Mutations in a nanobody designed against a bacterial PIN domain

The target was a bacterial PIN domain-containing protein, and the binder was a 118-residue nanobody (VHH).

Target sequence: MRLVTEVVIDASALLAFLKGEERALNELEEILPKALISSVNFCEVATILGGLGMPKEIIEEVVEETVGKIVSFDDSQALIAADLRHLTKPYGLSLGDRACLALGLTYKLPVYTADKIWKKIDIDIPIELIR

Starting binder sequence: QVQLVESGGGLVRPGGSLRLSCAASGSDLNFVLRGWYRQAPGKQRELVARISGVGRTRYADSVKGRFTISRDNAKNAVYLQMNSLKPEDTAVYYCNAISIRSTVEEYWGQGTQVTVSS

Here is the predicted structure of the unmutated complex.
């Protein structure tokens, strides 16, 4: 075991921090160096940052220097994400959202999100809301 | 408008030290990356050191162990402590910062000269 705690973050939490939202700055600064992000959610963050004019090399550097690790989305996680559809469908969660939750379930880690609807999901990992 | 102002450059003998400062003016500033680049005559601008919004640092190999980047968020400032300076460190040093507002914004200072010479 390398660290005292690790967490998972979704795209919304990372974007809130990167855009300087006060709650995210206060709550995530010490957490993010220990955070895992799914490569699917990395794709979502990179898509938004690229649309705002950030060059690809800078996007990669920003995310790598902010989070602890970008974790590949693999077959095992894909099956977990598929199984989550029934639990998440009433709340409109995307494939990317289920990839984030699948990562949390895989490593048994709490998930941080800026999306309050996630608190309504009955899932066997803690959901922490930042906003 | 955001402006970056460098200070602390000068002339120093080999083995000496300098501390560069970079202050950002403006309100509601959040930088996802800040850093120092340098450019010697006839060469391309190169990264010296960077610090992220969570405080993680990176250094060019040529300065590791000699230079230290740090920040003071209350003053919107970033610093470069340069120890064991060598003639090859002679360059104009530029502060750089990246923020995300409605678009991604990249800011550069005007530069401060560092000269390491006997």
């Amino acid at each position: 075991m390398r660290l005292v705690t690790e967490v998972v973050i979704d795209a919304s939490a990372l974007l809130a921090f990167l855009k300087g939202e006060e709650r995210a700055l206060n709550e995530l600064e010490e957490i993010l160096p220990k955070a895992l992000i799914s490569s699917v959610n990395f794709c979502e963050v990179a898509t938004i940052l690229g649309g705002l004019g950030m060059p690809k090399e800078i996007i990669e550097e920003v995310v790598e220097e902010t989070v602890g690790k970008i974790v590949s989305f693999d077959d095992s996680q894909a099956l977990i994400a598929a199984d989550l559809r029934h639990l998440t469908k009433p709340y409109g969660l995307s494939l990317g959202d289920r990839a984030c939750l699948a990562l949390g379930l895989t490593y048994k880690l709490p998930v941080y999100t800026a999306d309050k609807i996630w608190k309504k999901i009955d899932i066997d990992i803690p959901i922490e809301l930042i906003r | 408008q955001v402006q970056l102002v460098e200070s602390g450059g000068g002339l120093v003998r080999p083995g000496g030290s300098l501390r560069l400062s970079c202050a950002a003016s403006g309100s509601d500033l959040n930088f996802v990356l800040r850093g120092w680049y340098r450019q010697a005559p006839g060469k391309q601008r190169e990264l010296v050191a960077r610090i992220s919004g969570v405080g993680r640092t990176r250094y060019a190999d040529s300065v590791k162990g000699r230079f230290t980047i740090s920040r003071d968020n209350a003053k919107n400032a970033v610093y470069l402590q340069m120890n064991s300076l060598k003639p090859e460190d002679t360059a104009v040093y530029y502060c750089n910062a990246i923020s995300i507002r409605s678009t991604v914004e990249e800011y550069w200072g005007q530069g401060t000269q560092v000269t390491v010479s006997s």

The site was largely helical, with hydrophobic target residues such as Phe17, Leu18 and Val62 alongside the acidic Glu29, Glu61, Glu64 and Glu65. Both chains are numbered sequentially, without an antibody numbering scheme. All structures and binding outcomes were computational predictions, not measured results. Each candidate carried mutations in the binder and was compared with the template, the best design up to that point.

(1) According to the model, N30Y/V54S likely diminished binding greatly. In CDR1, Tyr30 touched more of the target but lost the hydrogen bond from Asn30 to the target's Leu18 backbone. In CDR2, Ser54 bonded to the backbone of target Glu65 and Thr66 but lost contact with target Leu32. A small hydroxyl may have suited this partly hydrophobic patch less than valine. The starting design remained the template.

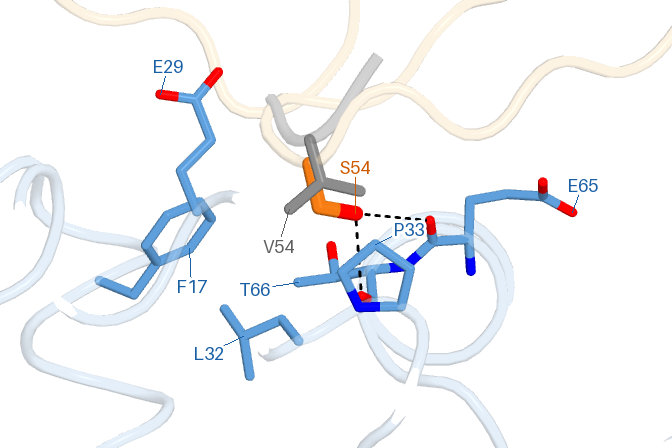
V54S near target Phe17, Leu32, Pro33, Glu65 and Thr66, with the old side chain gray, the new one orange and target residues blue. Each close-up shows one of several predicted models, with close polar atoms joined by dashes; the text follows the consensus of the predictions, so the two can differ.

(2) All told, the N30H/I100V variant was predicted to bind more strongly. His30 hydrogen-bonded to the backbone of target Phe17 instead of Leu18, while still lying against Gly20 and Leu25. In CDR3, the shorter Val100 left target Leu18 and Met54 for Leu49, and binder Arg58 gained a salt bridge to target Glu61. Histidine plausibly combined ring packing with polar anchoring, although neither mutation could be credited alone. This candidate became the template.

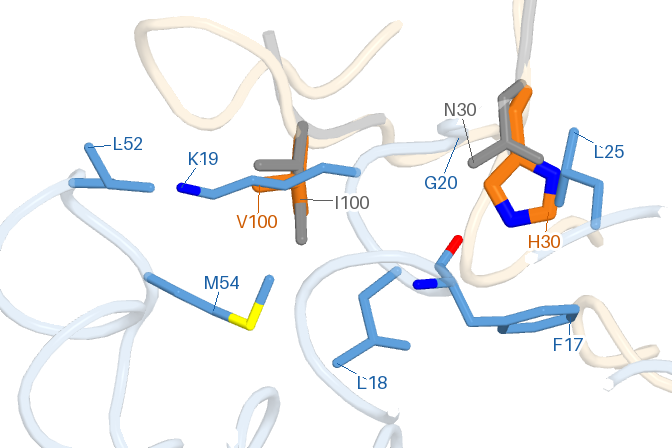
N30H/I100V near target Phe17, Leu18, Gly20, Leu25, Leu52 and Met54.

(3) Within the binder, the R56F/V104E change sharply decreased predicted affinity. The model could not place the candidate reliably. In the template, Arg56 of CDR2 had hydrogen-bonded to the backbone of target Pro33, Glu64 and Val67, which a phenyl ring cannot do. Val104 of CDR3 had rested on target Leu52, Gly53 and Met54, a nonpolar surface probably unsuited to a carboxylate. Neither mutation was kept.

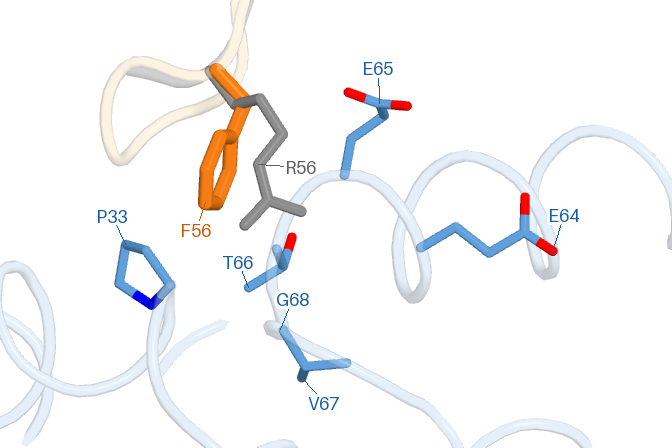
R56F, superposed on the template's pose, near target Pro33, Glu64, Glu65 and Val67.

(4) Computed affinity following R50Y/T103D, relative to the template, fell steeply. Tyr50 in CDR2 lay against target Glu61 and Glu65, but the salt bridges from binder Arg50 and Arg58 to Glu61 both disappeared. Asp103 in CDR3, like the threonine before it, only grazed target Leu52. Lost charge pairing was a plausible cause, and the template was unchanged.

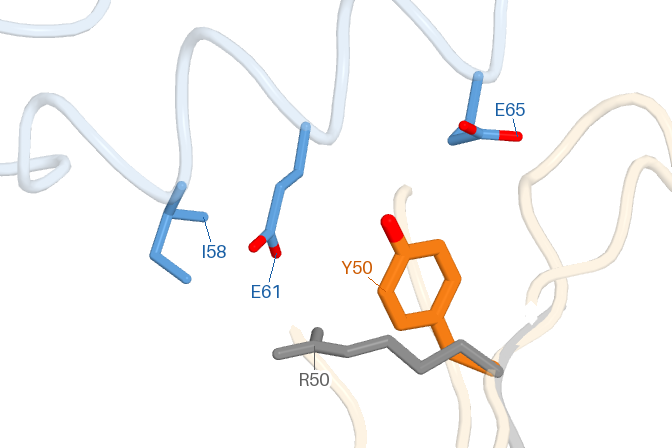
R50Y near target Ile58, Glu61 and Glu65.

(5) The model indicated that V32W/S52K likely weakened binding substantially. No dependable complex emerged. Val32 of CDR1 had sat against target Leu18 and Val62, and Ser52 of CDR2 had bonded to the target's Glu65 backbone. Both replacements were much larger and may not have fitted, even though lysine complemented the nearby negative charge. The candidate was dropped.

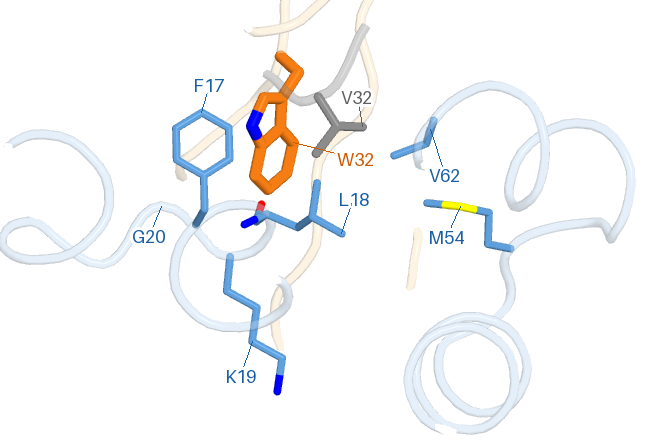
V32W, superposed on the template's pose, near target Phe17, Leu18, Met54 and Val62.

(6) Overall, the R58Y/T103I variant was expected to bind far more weakly. In CDR2, Arg58's salt bridge to target Glu61 gave way to a tyrosine that scarcely reached Glu65. Ile103 remained marginal to target Leu52. Binder Arg50 gained a salt bridge to target Glu65, but this apparently did not make up for the lost charge. The template stood.

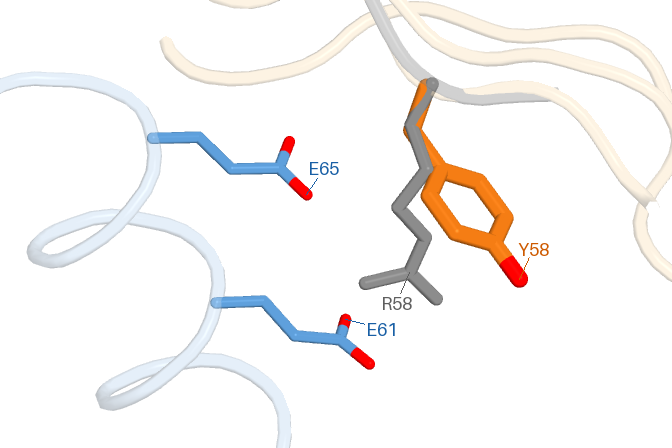
R58Y near target Glu61 and Glu65.

(7) The R56Y/R58E change in the binder greatly lowered its modelled affinity. Tyr56 still touched target Glu65 but made none of the arginine's hydrogen bonds to the backbone. Glu58 forfeited the salt bridge to target Glu61 and brought a negative charge close to Glu65, suggesting repulsion. Both mutations were discarded.

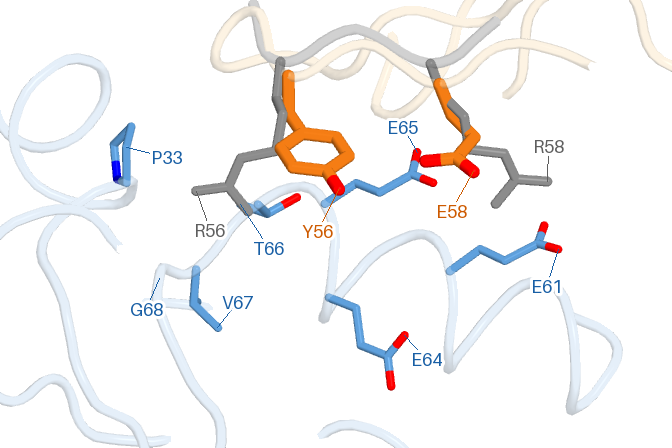
R56Y/R58E near target Pro33, Glu61, Glu64, Glu65 and Val67.

(8) With the template as reference, predicted affinity after V54S/V104I dropped markedly. The binding pose was uncertain. Val54 had contacted target Phe17, Leu32, Pro33 and Thr66, and serine offered them less nonpolar surface, while isoleucine added bulk beside target Leu52 and Met54. V54S had also been in candidate 1, which cast suspicion on it without isolating its effect. The template was retained.

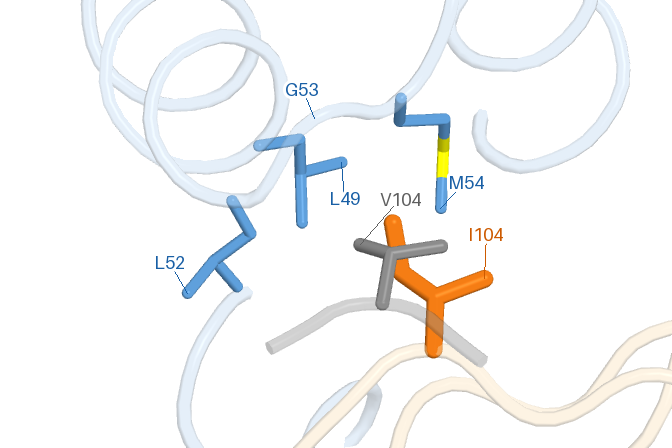
V104I near target Leu49, Leu52, Gly53 and Met54.

(9) Judging by the model, G53V/V100W likely reduced binding severely. The candidate had no well-defined position on the target. Gly53 of CDR2 had only brushed target Phe17 and Glu29, and valine could offer that glutamate no hydrogen bond. Tryptophan may have been too large for the space Val100 occupied beside target Leu49. Neither mutation was carried forward.

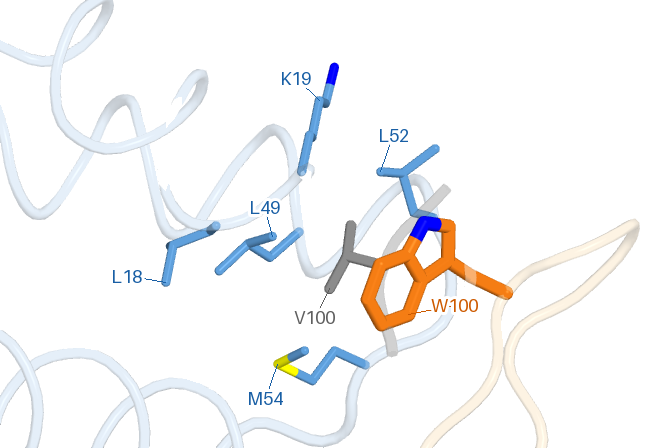
V100W, superposed on the template's pose, near target Leu18, Leu49, Leu52 and Met54.

(10) On balance, the G53H/R56G variant bound more strongly in the prediction. Where glycine had offered almost nothing, His53 lay against target Phe17 and Glu29 and hydrogen-bonded to the latter. Gly56 gave up the arginine's hydrogen bonds, but binder Thr57 gained a backbone hydrogen bond to target Glu65, and Arg58 traded its salt bridge with Glu61 for one with Glu64. Arg56 was thus dispensable in this pairing. Glycine perhaps let CDR2 settle in a way that aromatic replacements had not. This candidate became the template, retaining N30H/I100V.

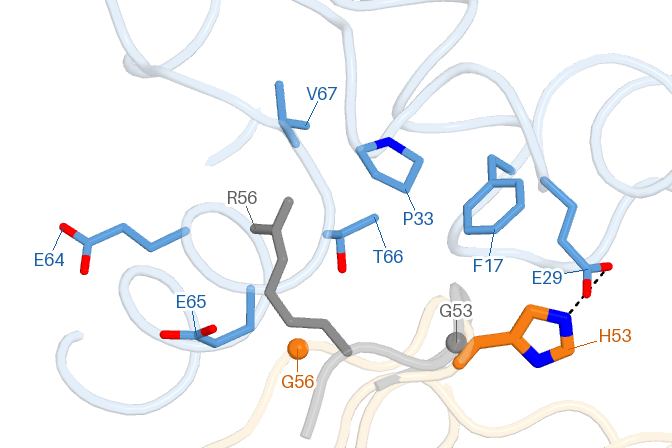
G53H/R56G near target Phe17, Glu29, Pro33, Glu64, Glu65 and Val67.

(11) In the binder, the H53A/V104T change cut predicted affinity considerably. The model gave no trustworthy pose. Alanine lacked the ring and hydrogen-bonding group that His53 had presented to target Phe17 and Glu29. Threonine preserved the shape of Val104 but added a hydroxyl where target Leu52 and Met54 had met a nonpolar group. Either could have mattered, and neither was kept.

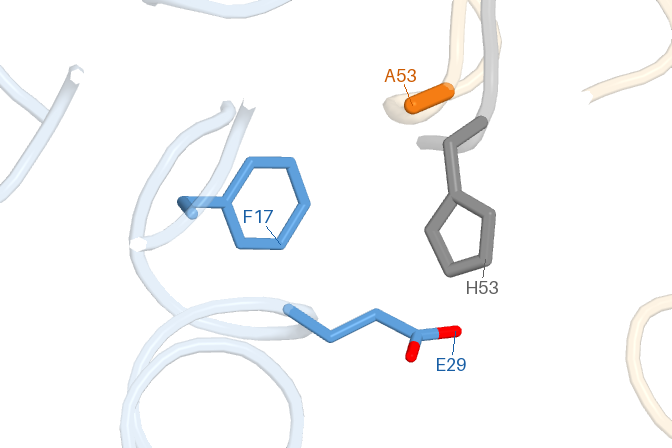
H53A, superposed on the template's pose, near target Phe17 and Glu29.

(12) Modelled affinity following L33Y/H53Y was far below that of the template. Tyr33 in CDR1 kept the leucine's contacts with target Glu61 and Val62, reached Glu65, and added hydrogen bonds to Glu61. Tyr53 touched target Phe17, Leu25 and Glu29 but lost the hydrogen bond to Glu29. That loss may have contributed, although the otherwise richer contacts did not explain so large a decline. The template was unchanged.

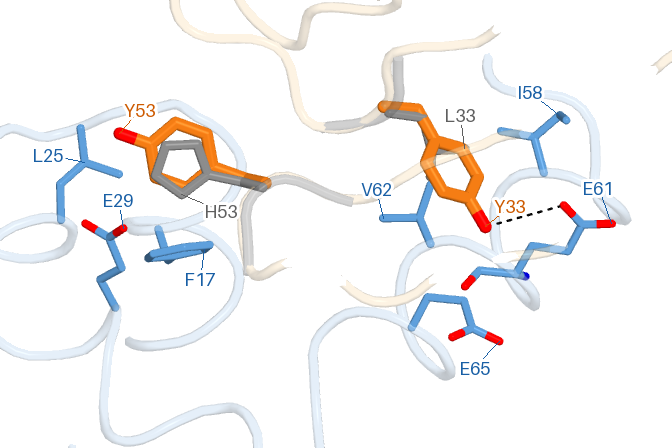
L33Y/H53Y near target Phe17, Leu25, Glu29, Glu61, Val62 and Glu65.

(13) By the model's account, R50Y/V104I likely impaired binding greatly. Tyr50 replaced the salt bridge to target Glu61 with a neutral hydrogen bond, although binder Arg58 picked up a bridge to that glutamate. Ile104 still rested on target Leu52, Gly53 and Met54 but lost the backbone-to-backbone hydrogen bond with Leu52, perhaps because the extra bulk displaced the loop. The candidate was set aside.

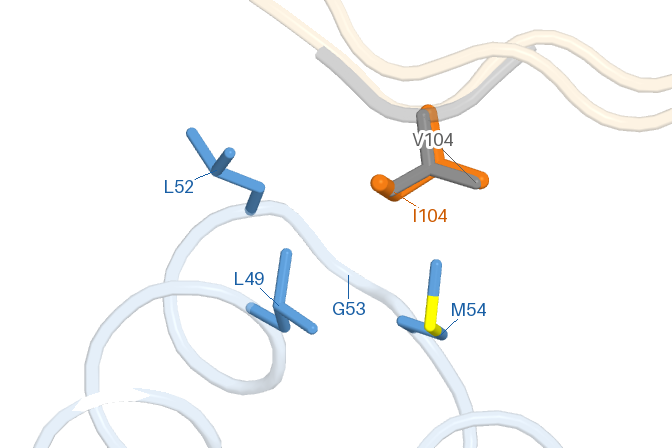
V104I near target Leu49, Leu52, Gly53 and Met54.

(14) Taken together, V100I/V104T gave a variant predicted to bind much more weakly. Its placement was unreliable. Ile100 restored the starting residue in place of the valine contacting target Leu49, and Thr104 again brought polarity to target Leu52 and Met54. Since isoleucine had been accommodated in the starting complex, threonine was the likelier, though unproven, cause. The template stood.

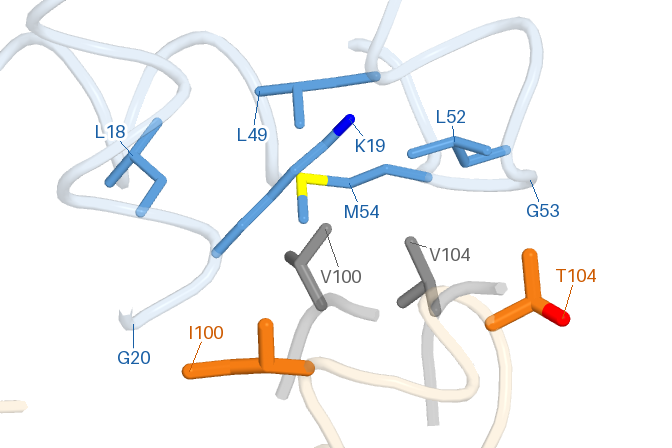
V100I/V104T, superposed on the template's pose, near target Leu18, Leu49, Leu52, Gly53 and Met54.

(15) Within CDR3, the S102M/V104L change strongly decreased the binder's expected affinity. The model could not settle on a pose. Ser102 had hardly met target Leu52, so methionine had little existing contact to improve. Leucine kept position 104 hydrophobic but altered its size and branching, which suggested that the surface around target Leu52 required a particular shape. Both mutations were dropped.

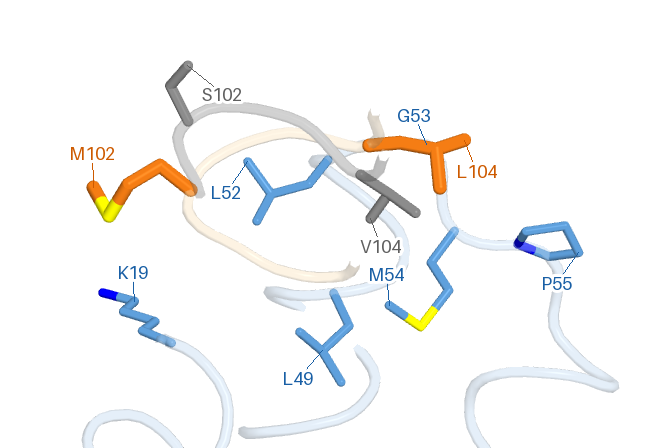
S102M/V104L near target Lys19, Leu49, Leu52, Gly53 and Met54.

(16) Predicted affinity following S52N/R58Y, compared with the template, declined sharply. Asn52 lost the serine's hydrogen bond to the target's Glu65 backbone, and Tyr58 barely reached target Glu61, forfeiting salt bridges to Glu64 and Glu65. Binder His53 also left target Glu29 to bond with Thr66, suggesting a wider disturbance of CDR2. Neither mutation was kept.

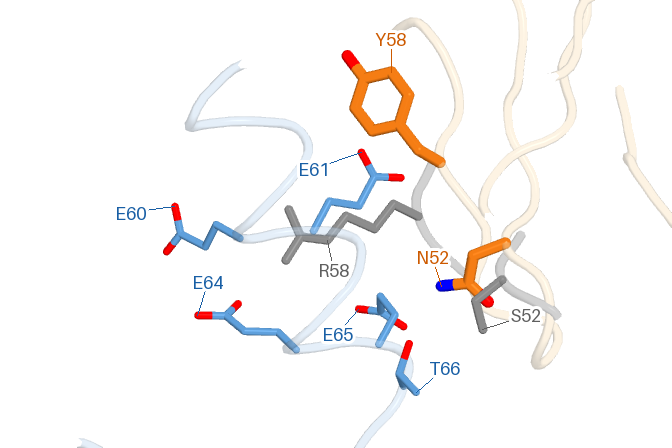
S52N/R58Y near target Glu60, Glu61, Glu64, Glu65 and Thr66.

The best design overall was candidate 10, carrying N30H/G53H/R56G/I100V. It had a confidently modelled interface and was predicted to bind far better than the starting design.

Final binder sequence: QVQLVESGGGLVRPGGSLRLSCAASGSDLHFVLRGWYRQAPGKQRELVARISHVGGTRYADSVKGRFTISRDNAKNAVYLQMNSLKPEDTAVYYCNAISVRSTVEEYWGQGTQVTVSS

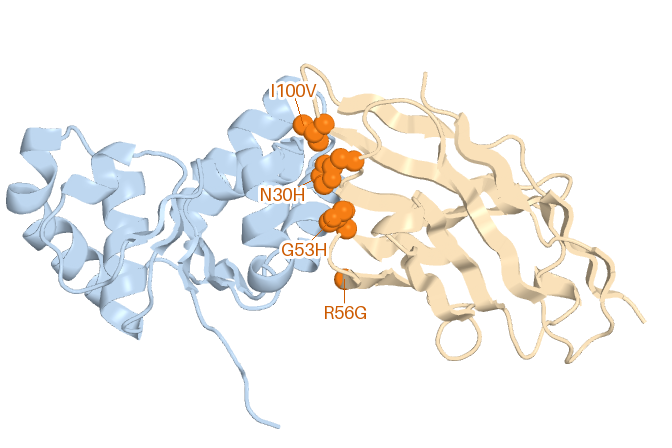
The final complex, with the target pale blue, the binder pale orange and side chains differing from the start as orange spheres.

Because mutations came in pairs, preferences at single positions remained inferences. The predictions favored positive charge at binder Arg50 and Arg58, facing target Glu61, Glu64 and Glu65, with a small hydrogen-bonding Ser52 and glycine at 56 nearby. They favored histidine at binder positions 30 and 53, where the residue could both pack and hydrogen-bond, to the target's Phe17 and Leu18 backbone and to Glu29, respectively. Compact aliphatic side chains carried the hydrophobic contacts: binder Val32 and Leu33 around target Val62, Val54 on Phe17 and Pro33, Val100 on Leu49, and Val104 on Leu52 through Met54, with its backbone hydrogen bond intact.

The predictions argued against replacing Arg50 or Arg58 with tyrosine, placing acid beside the target's glutamates, making Val54 polar, or altering Val104, even conservatively. Every candidate that introduced phenylalanine, tyrosine or tryptophan fared far worse in the model, even when it gained contacts.